Substitutions in an antibody Fv modelled against a Gryllotalpicola oxidoreductase

The target was an SDR family NAD(P)-dependent oxidoreductase from Gryllotalpicola, possibly a single domain of the protein. Its site comprised two helical stretches, the loops following them and the N-terminus. All structures and outcomes here were computed, and none was confirmed by experiment.

Target sequence: MRVALVTGVTSRLRPGFAQARELGKQGYHVIIGSSERGSAELLSAELRAEGLSATPMRLDLGDTAGYTEIAAEVHRRFGRLDALVIEDGRHVKALRAALSPLLDAVPVA

Starting Fv: VH: EVQLQQSGAELVKPGASVKLSCTASGFTFTDYLMHWVKQRPEQGLEWIGRINPADGDTKYDPKFQGKATITADTSSNSAYLQLSSLTSEDTAVYYCSRDDGKLGMDYWGQGTLVTVSA VL: DIQMTQSPSSLSASLGGKVTITCKASQDMNNFIAWYQHKPGKGPRLLIHYAKNLAPGIPSRFSGSGSGRDYSFSISNLEPEDIATYYCLQLGRTSTFGGGTKLEIK

Here is the predicted structure of the unmutated complex.
Amino acid sequence: MRVALVTGVTSRLRPGFAQARELGKQGYHVIIGSSERGSAELLSAELRAEGLSATPMRLDLGDTAGYTEIAAEVHRRFGRLDALVIEDGRHVKALRAALSPLLDAVPVA
Amino acid sequence: EVQLQQSGAELVKPGASVKLSCTASGFTFTDYLMHWVKQRPEQGLEWIGRINPADGDTKYDPKFQGKATITADTSSNSAYLQLSSLTSEDTAVYYCSRDDGKLGMDYWGQGTLVTVSA
Amino acid sequence: DIQMTQSPSSLSASLGGKVTITCKASQDMNNFIAWYQHKPGKGPRLLIHYAKNLAPGIPSRFSGSGSGRDYSFSISNLEPEDIATYYCLQLGRTSTFGGGTKLEIK
């Protein structure tokens, strides 16, 4: 099953929540990343109630030292990552780099 | 106590197939990726592939595409490696291992020797 | 796919000495690297996971370091029981062993 990590999902009003729902409808397992565990739990449960595959993950984009633990957890649960949705441009490169071993190789021309 | 118990040694003829088993105990089987590794005497360790027992998702080294098929049975807590169209190059010890969730394979089975001989 | 270039392929050292083995990955692995000891007739033994973290029960004379594409593994205060072949392993979406390093004690 394809796996997507969507970050910054602190409420249903965040653009990430709508993106998470759309990815779930496309057949992804969606990891709901939020700086608050409680909101991740609630919002992932809402997607599961809609029949979608979703799990919560506490993810603080400002805690770059914690990215290694996020990468290890995605590896442990799934061994893959197929989509990464990051709403904060300041952290895109760092989080993507931490997760890069789980992504497909860059195509060669 | 985490344990991976592998099936016994196999002596098989070229062109045949063989299915090796690895039975897990002491942990929740569906929480960990399971890997298969090949060891030939002078060739070192080669990763064959892995399976996520929770959903059956597999990934293989390209060298083993078409040679190896990895499956899992959650009712028996077992992972399997099937090798097809056996040749002398398939003579090896085959290990199963558990991904430890900390970016390593921490528990290994005892290994299964497969000998392909005419 | 990801290639792992392990050096050297063989190594000879004295008891009580120190050795260092390196692995270079074809792409940034972000410490998705493990190190293994393998002796004939036994299964591989995990020594280091996540590039630098000592596995449970492993003596502190084993160590790992590195980042990006370049990783190192060291054994200090060499003992006779350290005679083995050592492997790096990348653990990303796929996995790849390095070519191995045979350690002999002279």
């Amino acid at each position: 099953m394809r796996v997507a990590l969507v970050t910054g999902v602190t409420s249903r009003l965040r653009p990430g929540f709508a993106q998470a729902r759309e990815l779930g409808k496309q057949g992804y397992h969606v990891i709901i990343g939020s700086s608050e565990r409680g909101s991740a739990e609630l919002l992932s449960a809402e997607l599961r109630a809609e029949g979608l595959s979703a799990t919560p993950m506490r993810l603080d984009l400002g805690d770059t030292a914690g990215y290694t633990e996020i990468a290890a957890e995605v590896h442990r649960r799934f061994g893959r990552l197929d989509a990464l949705v990051i709403e904060d441009g300041r952290h895109v490169k760092a989080l993507r780099a931490a997760l890069s071993p789980l992504l497909d190789a860059v195509p060669v021309a | 106590e985490v344990q991976l118990q592998q099936s016994g040694a196999e002596l098989v003829k070229p062109g045949a197939s063989v299915k090796l088993s690895c039975t897990a105990s002491g942990f929740t089987f569906t929480d960990y990726l399971m890997h298969w590794v090949k060891q030939r005497p002078e060739q070192g360790l080669e990763w064959i592939g892995r399976i996520n027992p929770a959903d059956g998702d597999t990934k293989y080294d390209p060298k083993f595409q078409g040679k190896a098929t990895i499956t899992a049975d959650t009712s028996s807590n077992s992972a399997y490696l099937q090798l097809s169209s056996l040749t002398s190059e398939d003579t090896a010890v085959y290990y199963c291992s558990r991904d430890d969730g900390k970016l390593g394979m921490d528990y290994w089975g005892q290994g299964t020797l497969v000998t392909v001989s005419a | 796919d990801i290639q792992m270039t392990q050096s050297p392929s063989s190594l000879s050292a004295s008891l009580g000495g120190k050795v260092t083995i390196t692995c270079k990955a074809s792409q940034d692995m972000n410490n998705f690297i493990a190190w293994y000891q393998h002796k004939p007739g036994k299964g591989p033994r995990l020594l280091i996971h996540y590039a630098k973290n000592l596995a449970p029960g492993i003596p502190s004379r084993f160590s790992g370091s590195g980042s990006g594409r370049d990783y190192s593994f060291s054994i200090s205060n060499l003992e006779p029981e350290d005679i083995a072949t050592y492997y790096c392993l990348q653990l990303g979406r796929t996995s790849t062993f390095g070519g191995g390093t045979k350690l002999e004690i002279k």

Numbering runs sequentially along each chain rather than by an antibody scheme. Binder residues are marked VH or VL, and unmarked residues belong to the target. One helical stretch of the site ran from T68 to F78, followed by the G79 to D82 loop, and the other from A97 to L102, followed by L103 and D104. Each variant was built on and compared with the best design so far, called the baseline.

The first variant combined VH K102->E and VL N30->G. The lysine had no steady target contact, while the asparagine hydrogen-bonded to the A98 backbone and packed against A98 and P101. With this pair, the predicted hold on the target loosened greatly, and no reliable pose emerged. The charge reversal, the lost side chain or both could have been responsible.

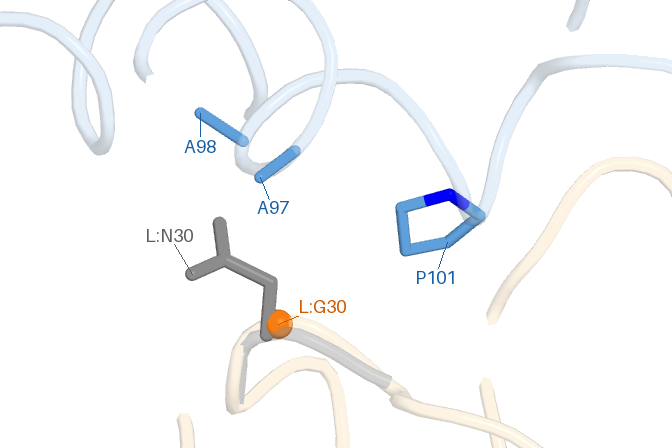
VL N30->G on the baseline pose near A97, A98 and P101, with the old side chain gray, the new residue orange and the target blue. Dashes in these pictures mark polar contacts in a single prediction; a bond that most other predictions lack is treated as absent in the text.

Next came VH D55->A and VL F32->R. The aspartate hydrogen-bonded to the M1 backbone, and the phenylalanine lay against A71, H75, P101 and L102. The pair appeared highly unfavorable to predicted binding, leaving the Fv without a settled position. A charged arginine plausibly suited that largely nonpolar patch poorly, although the M1 bond was removed at the same time.

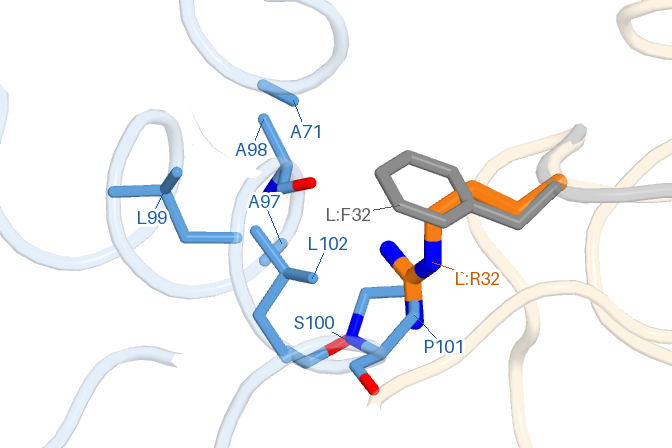
VL F32->R on the baseline pose, with A71, P101 and L102.

VH R50->W was paired with VL R93->L. VH R50 hydrogen-bonded to the G79 backbone. VL R93 formed salt bridges with D82 and D104, hydrogen-bonded to the backbones of L81, P101 and L102, and packed against L102, D104 and the like-charged R80. Together the substitutions severely impaired predicted binding, and the complex could not be modelled with confidence. Two polar contact points had become hydrophobic at once, so neither could be singled out.

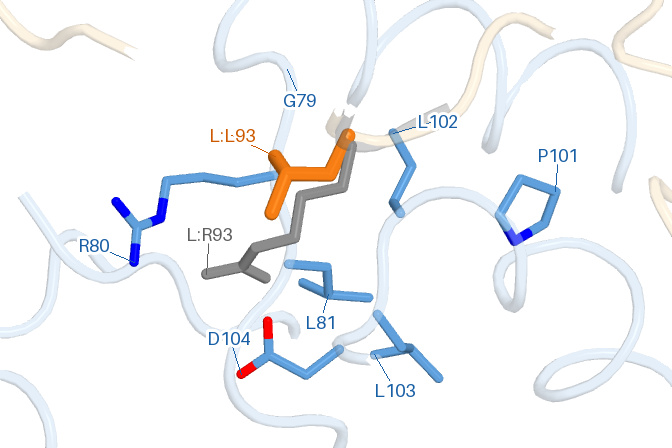
VL R93->L on the baseline pose, with R80, L81, L102 and D104.

VL R93->Y then replaced the same arginine alone, with its salt bridges and backbone bonds. This variant was predicted to bind more loosely than the baseline and had no dependable pose. A rigid ring may have fitted poorly between the two target loops where a flexible chain had lain.

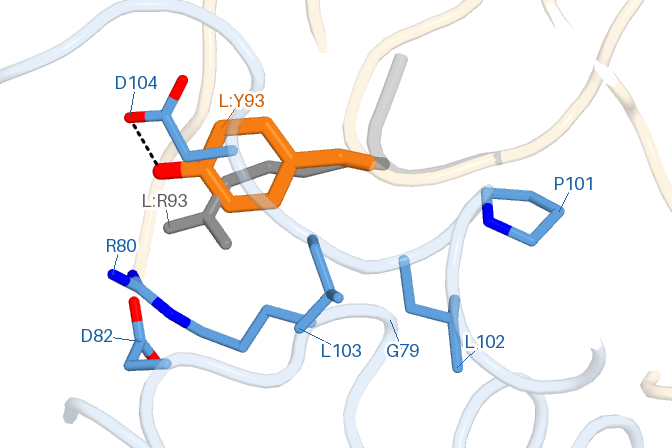
VL R93->Y among R80, D82, L102 and D104.

Another variant joined VL F32->V to VL G92->Y. The phenylalanine covered A71, H75, P101 and L102, and the glycine only grazed H75, G79, P101 and L102. The modelled grip weakened sharply, with no convincing placement of the Fv. Valine may have been too short to span the two helices, or tyrosine too large for the space beside the glycine.

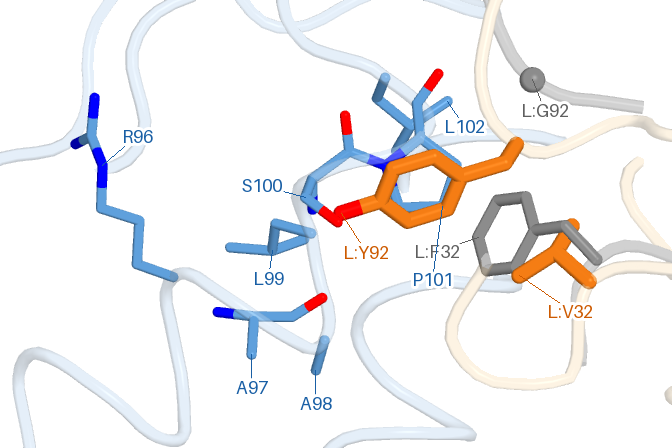
VL F32->V and VL G92->Y on the baseline pose, near A98, P101 and L102.

VL N30->G returned, this time with VL F32->W, giving up the asparagine's contacts with A98 and P101 and changing the ring that lay between the helices. The combination appeared highly favorable to predicted binding and became the baseline. VL W32 packed against A71, A72 and P101, while VL G30 made no steady contact. Elsewhere, VH L33, VH D99 and VH K102 gained packing with G79, H75 and E69, respectively, and VH L103, VL M29 and VL L91 each lost a contact. The broader indole probably covered the nonpolar surface better, though this pair alone could not establish that.

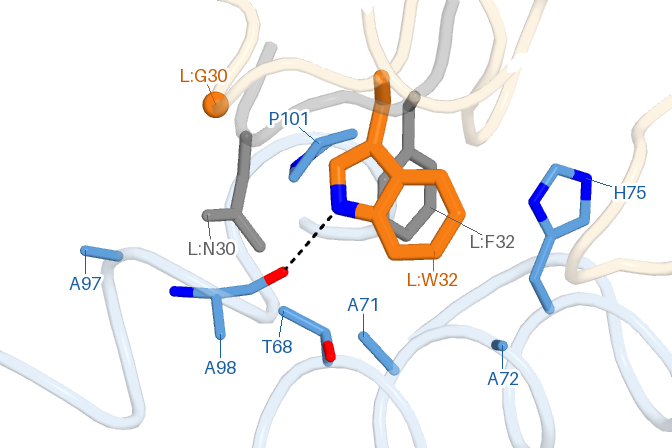
VL F32->W and VL N30->G, with A71, A72, H75, A98 and P101.

VH R50->M altered an arginine that now only brushed F78, G79 and R80. Introduced alone, it badly impaired predicted binding, and no trustworthy pose was found. Such light contacts did not explain the loss. The arginine may have supported the neighboring binder loops or the local charge balance.

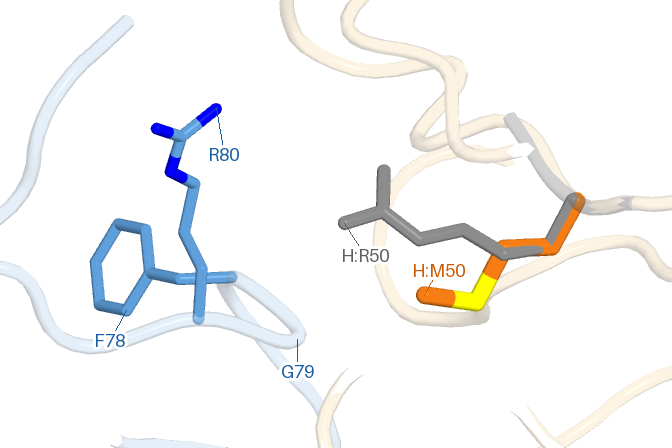
VH R50->M on the baseline pose, beside F78, G79 and R80.

VH Y32->W was combined with VH K102->I. The tyrosine rested on R76, and the lysine packed against E69 and formed a salt bridge with it. Predicted binding was far looser than the baseline's, and the pose was uncertain. Isoleucine could not pair with E69, and tryptophan may have crowded R76, but the two effects were not separated.

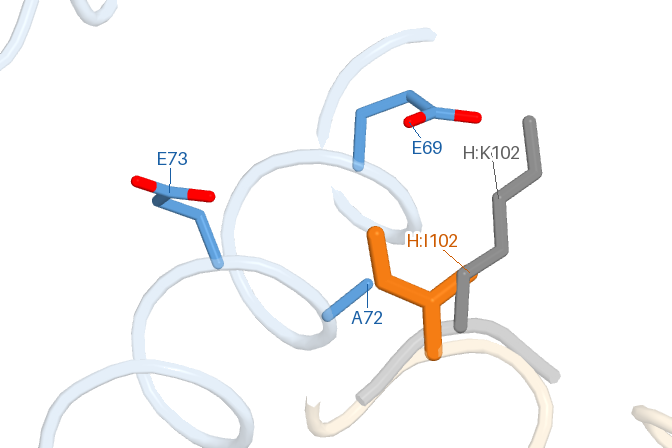
VH K102->I on the baseline pose, near E69, A72 and E73.

VL Y50->Q replaced a ring that packed against T68. With it, the computed hold on the target loosened. Glutamine scarcely reached T68, and VL W32 traded its A72 contact for one with H75. The tyrosine may have helped both by covering T68 and by positioning the tryptophan.

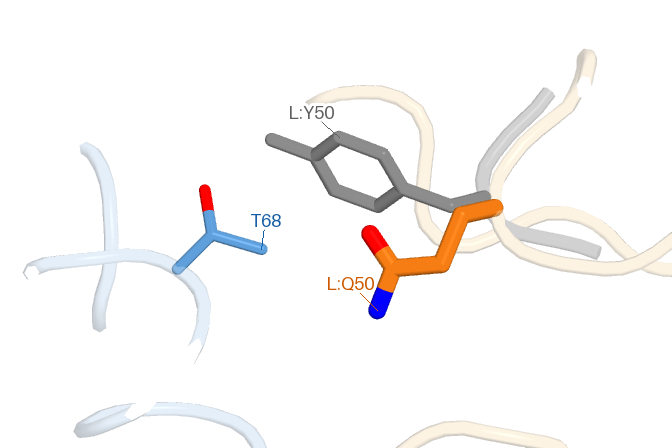
VL Y50->Q beside T68.

The same tyrosine on T68 was changed in VL Y50->W, along with VL L91->I, whose leucine lightly touched H75 and P101. The pair appeared unfavorable to predicted binding. VL W50 reached T68 and A72, VL I91 remained marginal, and VL W32 added H75 and L102. However, VH Y32, VH L33 and VH K102 lost their packing, and VH K59 approached the like-charged R80. The gains on the VL side may have come at the expense of how VH sat.

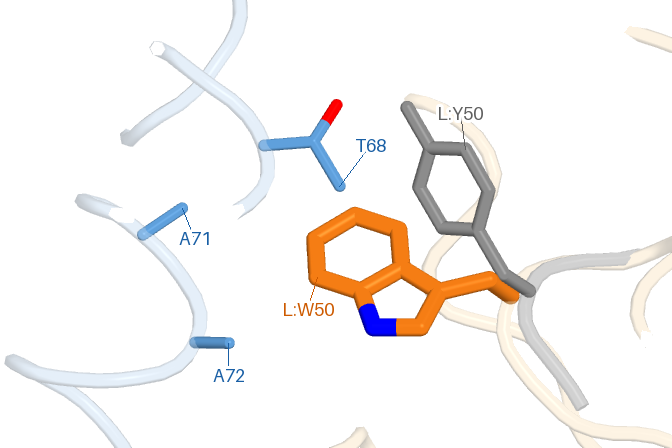
VL Y50->W with T68, A71 and A72.

VH D31->N and VH N52->Y followed. The aspartate bonded to R76 through its own backbone, and the asparagine hydrogen-bonded to the R77 backbone. The substitutions greatly impaired predicted binding, leaving no credible pose. Tyrosine was unlikely to reproduce the short amide's bond, and removing a negative charge near two target arginines may also have mattered.

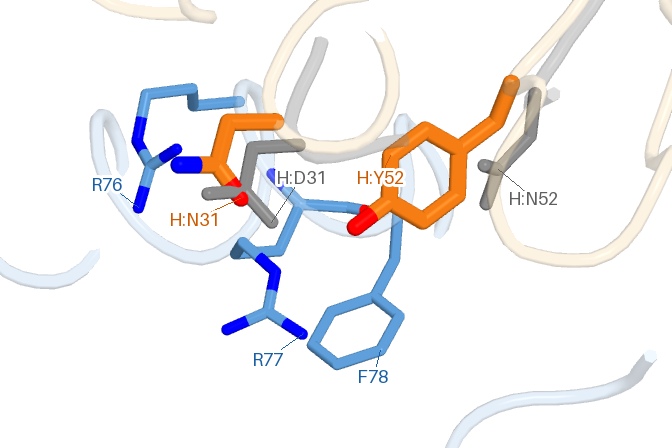
VH N52->Y and VH D31->N on the baseline pose, with R76, R77 and F78.

VL G30->N restored the starting residue where glycine had no steady contact. The variant was predicted to bind more tightly and became the baseline. The asparagine hydrogen-bonded to the backbone of A97, rather than A98 as before, which probably explained the gain. The design now differed from the start only by VL F32->W, so the earlier improvement could be credited to the tryptophan.

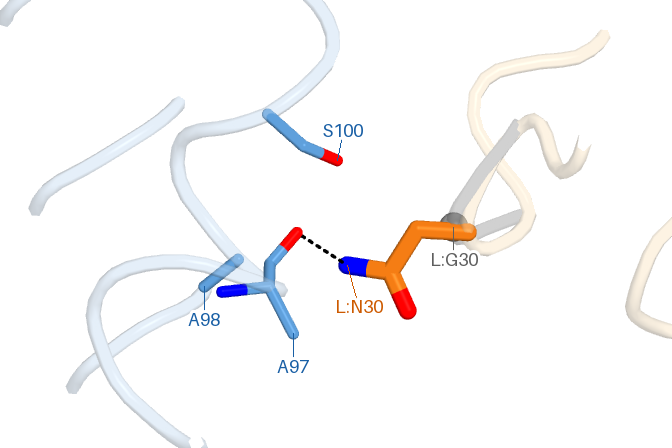
VL G30->N near A97, A98 and S100.

VH D99->V was tried with VL M29->R. The aspartate hydrogen-bonded to and packed against H75, while the methionine made only glancing contact with P101. The modelled hold tightened, and both substitutions were carried forward. VH V99 still packed against H75, and VL R29 stayed peripheral. VH L103 gained A72 and H75 and VL N30 gained P101, while VH K102 lost its E69 contacts, salt bridge included, and VL W32 lost A72. Nonpolar packing around H75 may have been worth more than a partly buried charge, but neither substitution was tested alone.

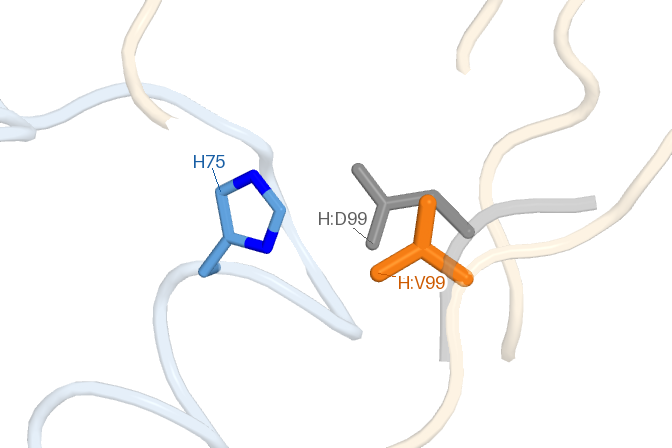
VH D99->V beside H75.

VH R50->L was combined with VH N52->I. The arginine skimmed F78, G79 and R80, and the asparagine bonded to the R77 backbone. The pair appeared strongly unfavorable to predicted binding. VH L50 had no steady contact, and VH I52 only grazed R77 and F78. Hydrophobic side chains seemed ill suited to this stretch of exposed backbone, although losing the arginine alone had been costly before.

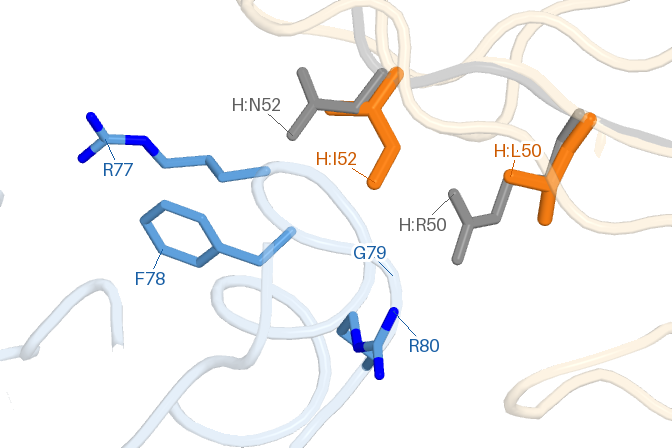
VH N52->I and VH R50->L, with R77, F78, G79 and R80.

VL Y50->S came with VL R93->I. The tyrosine now hydrogen-bonded to T68 as well as packing there, and the arginine still held its D82 and D104 salt bridges and backbone bonds. The pair had no clear effect on predicted binding and was not retained. Serine lost steady contact, while isoleucine kept the P101 main-chain bond and the packing with L102 and D104. VH D31 gained R77 and VH G101 bonded to H75, but VH V99 and VH L103 lost their packing and VH K59 neared R80. These shifts may have offset one another, and they suggested that neither replaced residue was indispensable in this background.

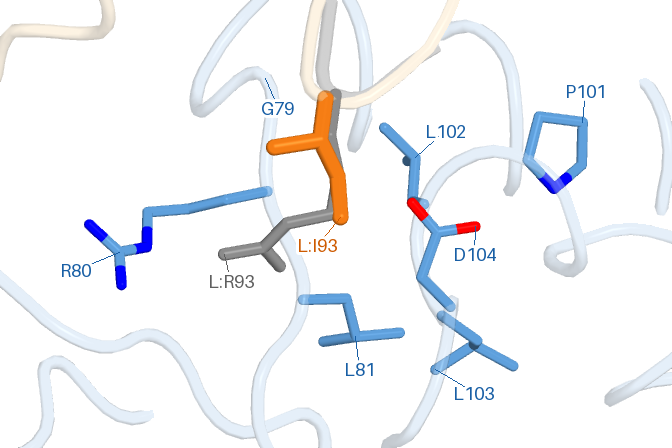
VL R93->I among R80, L81, P101, L102 and D104.

VL R93->K kept the charge at the position that bridged D82 and D104 and bonded to the nearby backbone. In predicted binding it was probably indistinguishable from the baseline, which stood. Lysine retained only the packing against L102. The arginine's polar network therefore seemed to contribute little overall, perhaps because desolvation and repulsion from R80 offset it.

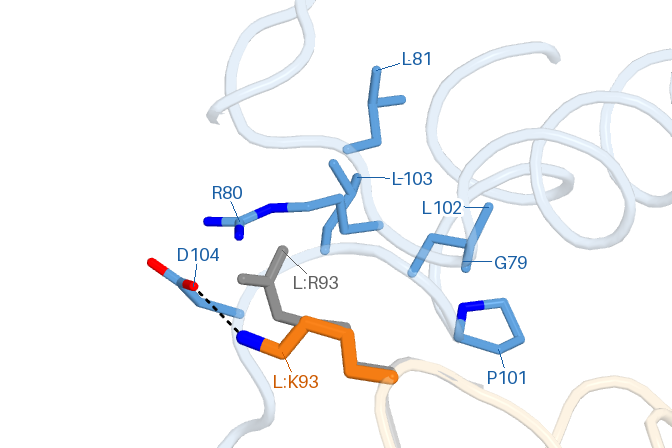
VL R93->K among R80, L81, P101, L102 and D104.

The best design overall carried VH D99->V, VL M29->R and VL F32->W. It was predicted to bind far better than the start, with a confidently modelled interface.

Final Fv: VH: EVQLQQSGAELVKPGASVKLSCTASGFTFTDYLMHWVKQRPEQGLEWIGRINPADGDTKYDPKFQGKATITADTSSNSAYLQLSSLTSEDTAVYYCSRVDGKLGMDYWGQGTLVTVSA VL: DIQMTQSPSSLSASLGGKVTITCKASQDRNNWIAWYQHKPGKGPRLLIHYAKNLAPGIPSRFSGSGSGRDYSFSISNLEPEDIATYYCLQLGRTSTFGGGTKLEIK

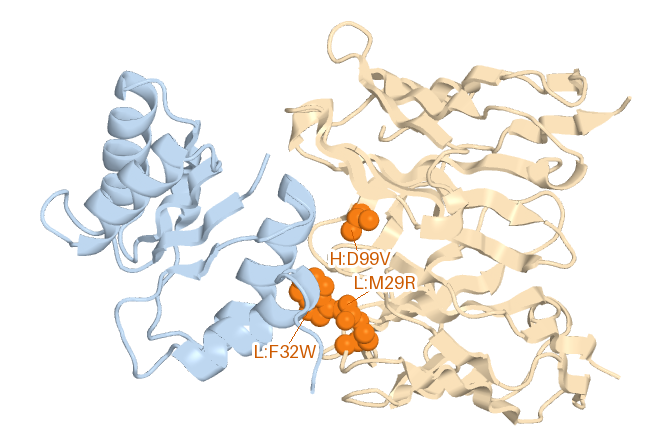
The final complex, with the target pale blue, the binder pale orange and side chains that differ from the start as orange spheres.

The predictions favored, above all, a large aromatic at VL 32, where tryptophan covered A71, H75, P101 and L102. They also favored asparagine over glycine at VL 30 to reach the target backbone. Nonpolar packing on H75 from VH V99 and VH L103 accompanied a further gain, though the valine was only tested together with VL R29. Along R76 to R80, the preferred designs kept polar partners: VH D31, VH R50, VH N52 and VH D57, with VH D55 reaching M1. Of these, only VH R50 was changed alone, and it mattered despite its sparse contacts.

Tyrosine remained the safest choice at VL 50 against T68. VL 93 tolerated lysine, and isoleucine in one pairing, so packing on L102 appeared more useful than its salt bridges. The predictions argued against tyrosine at VL 93, glutamine at VL 50 and hydrophobic residues at VH 50. On the weaker evidence of paired substitutions, they also argued against small or charged residues at VL 32 and bulky or nonpolar ones at VH 52.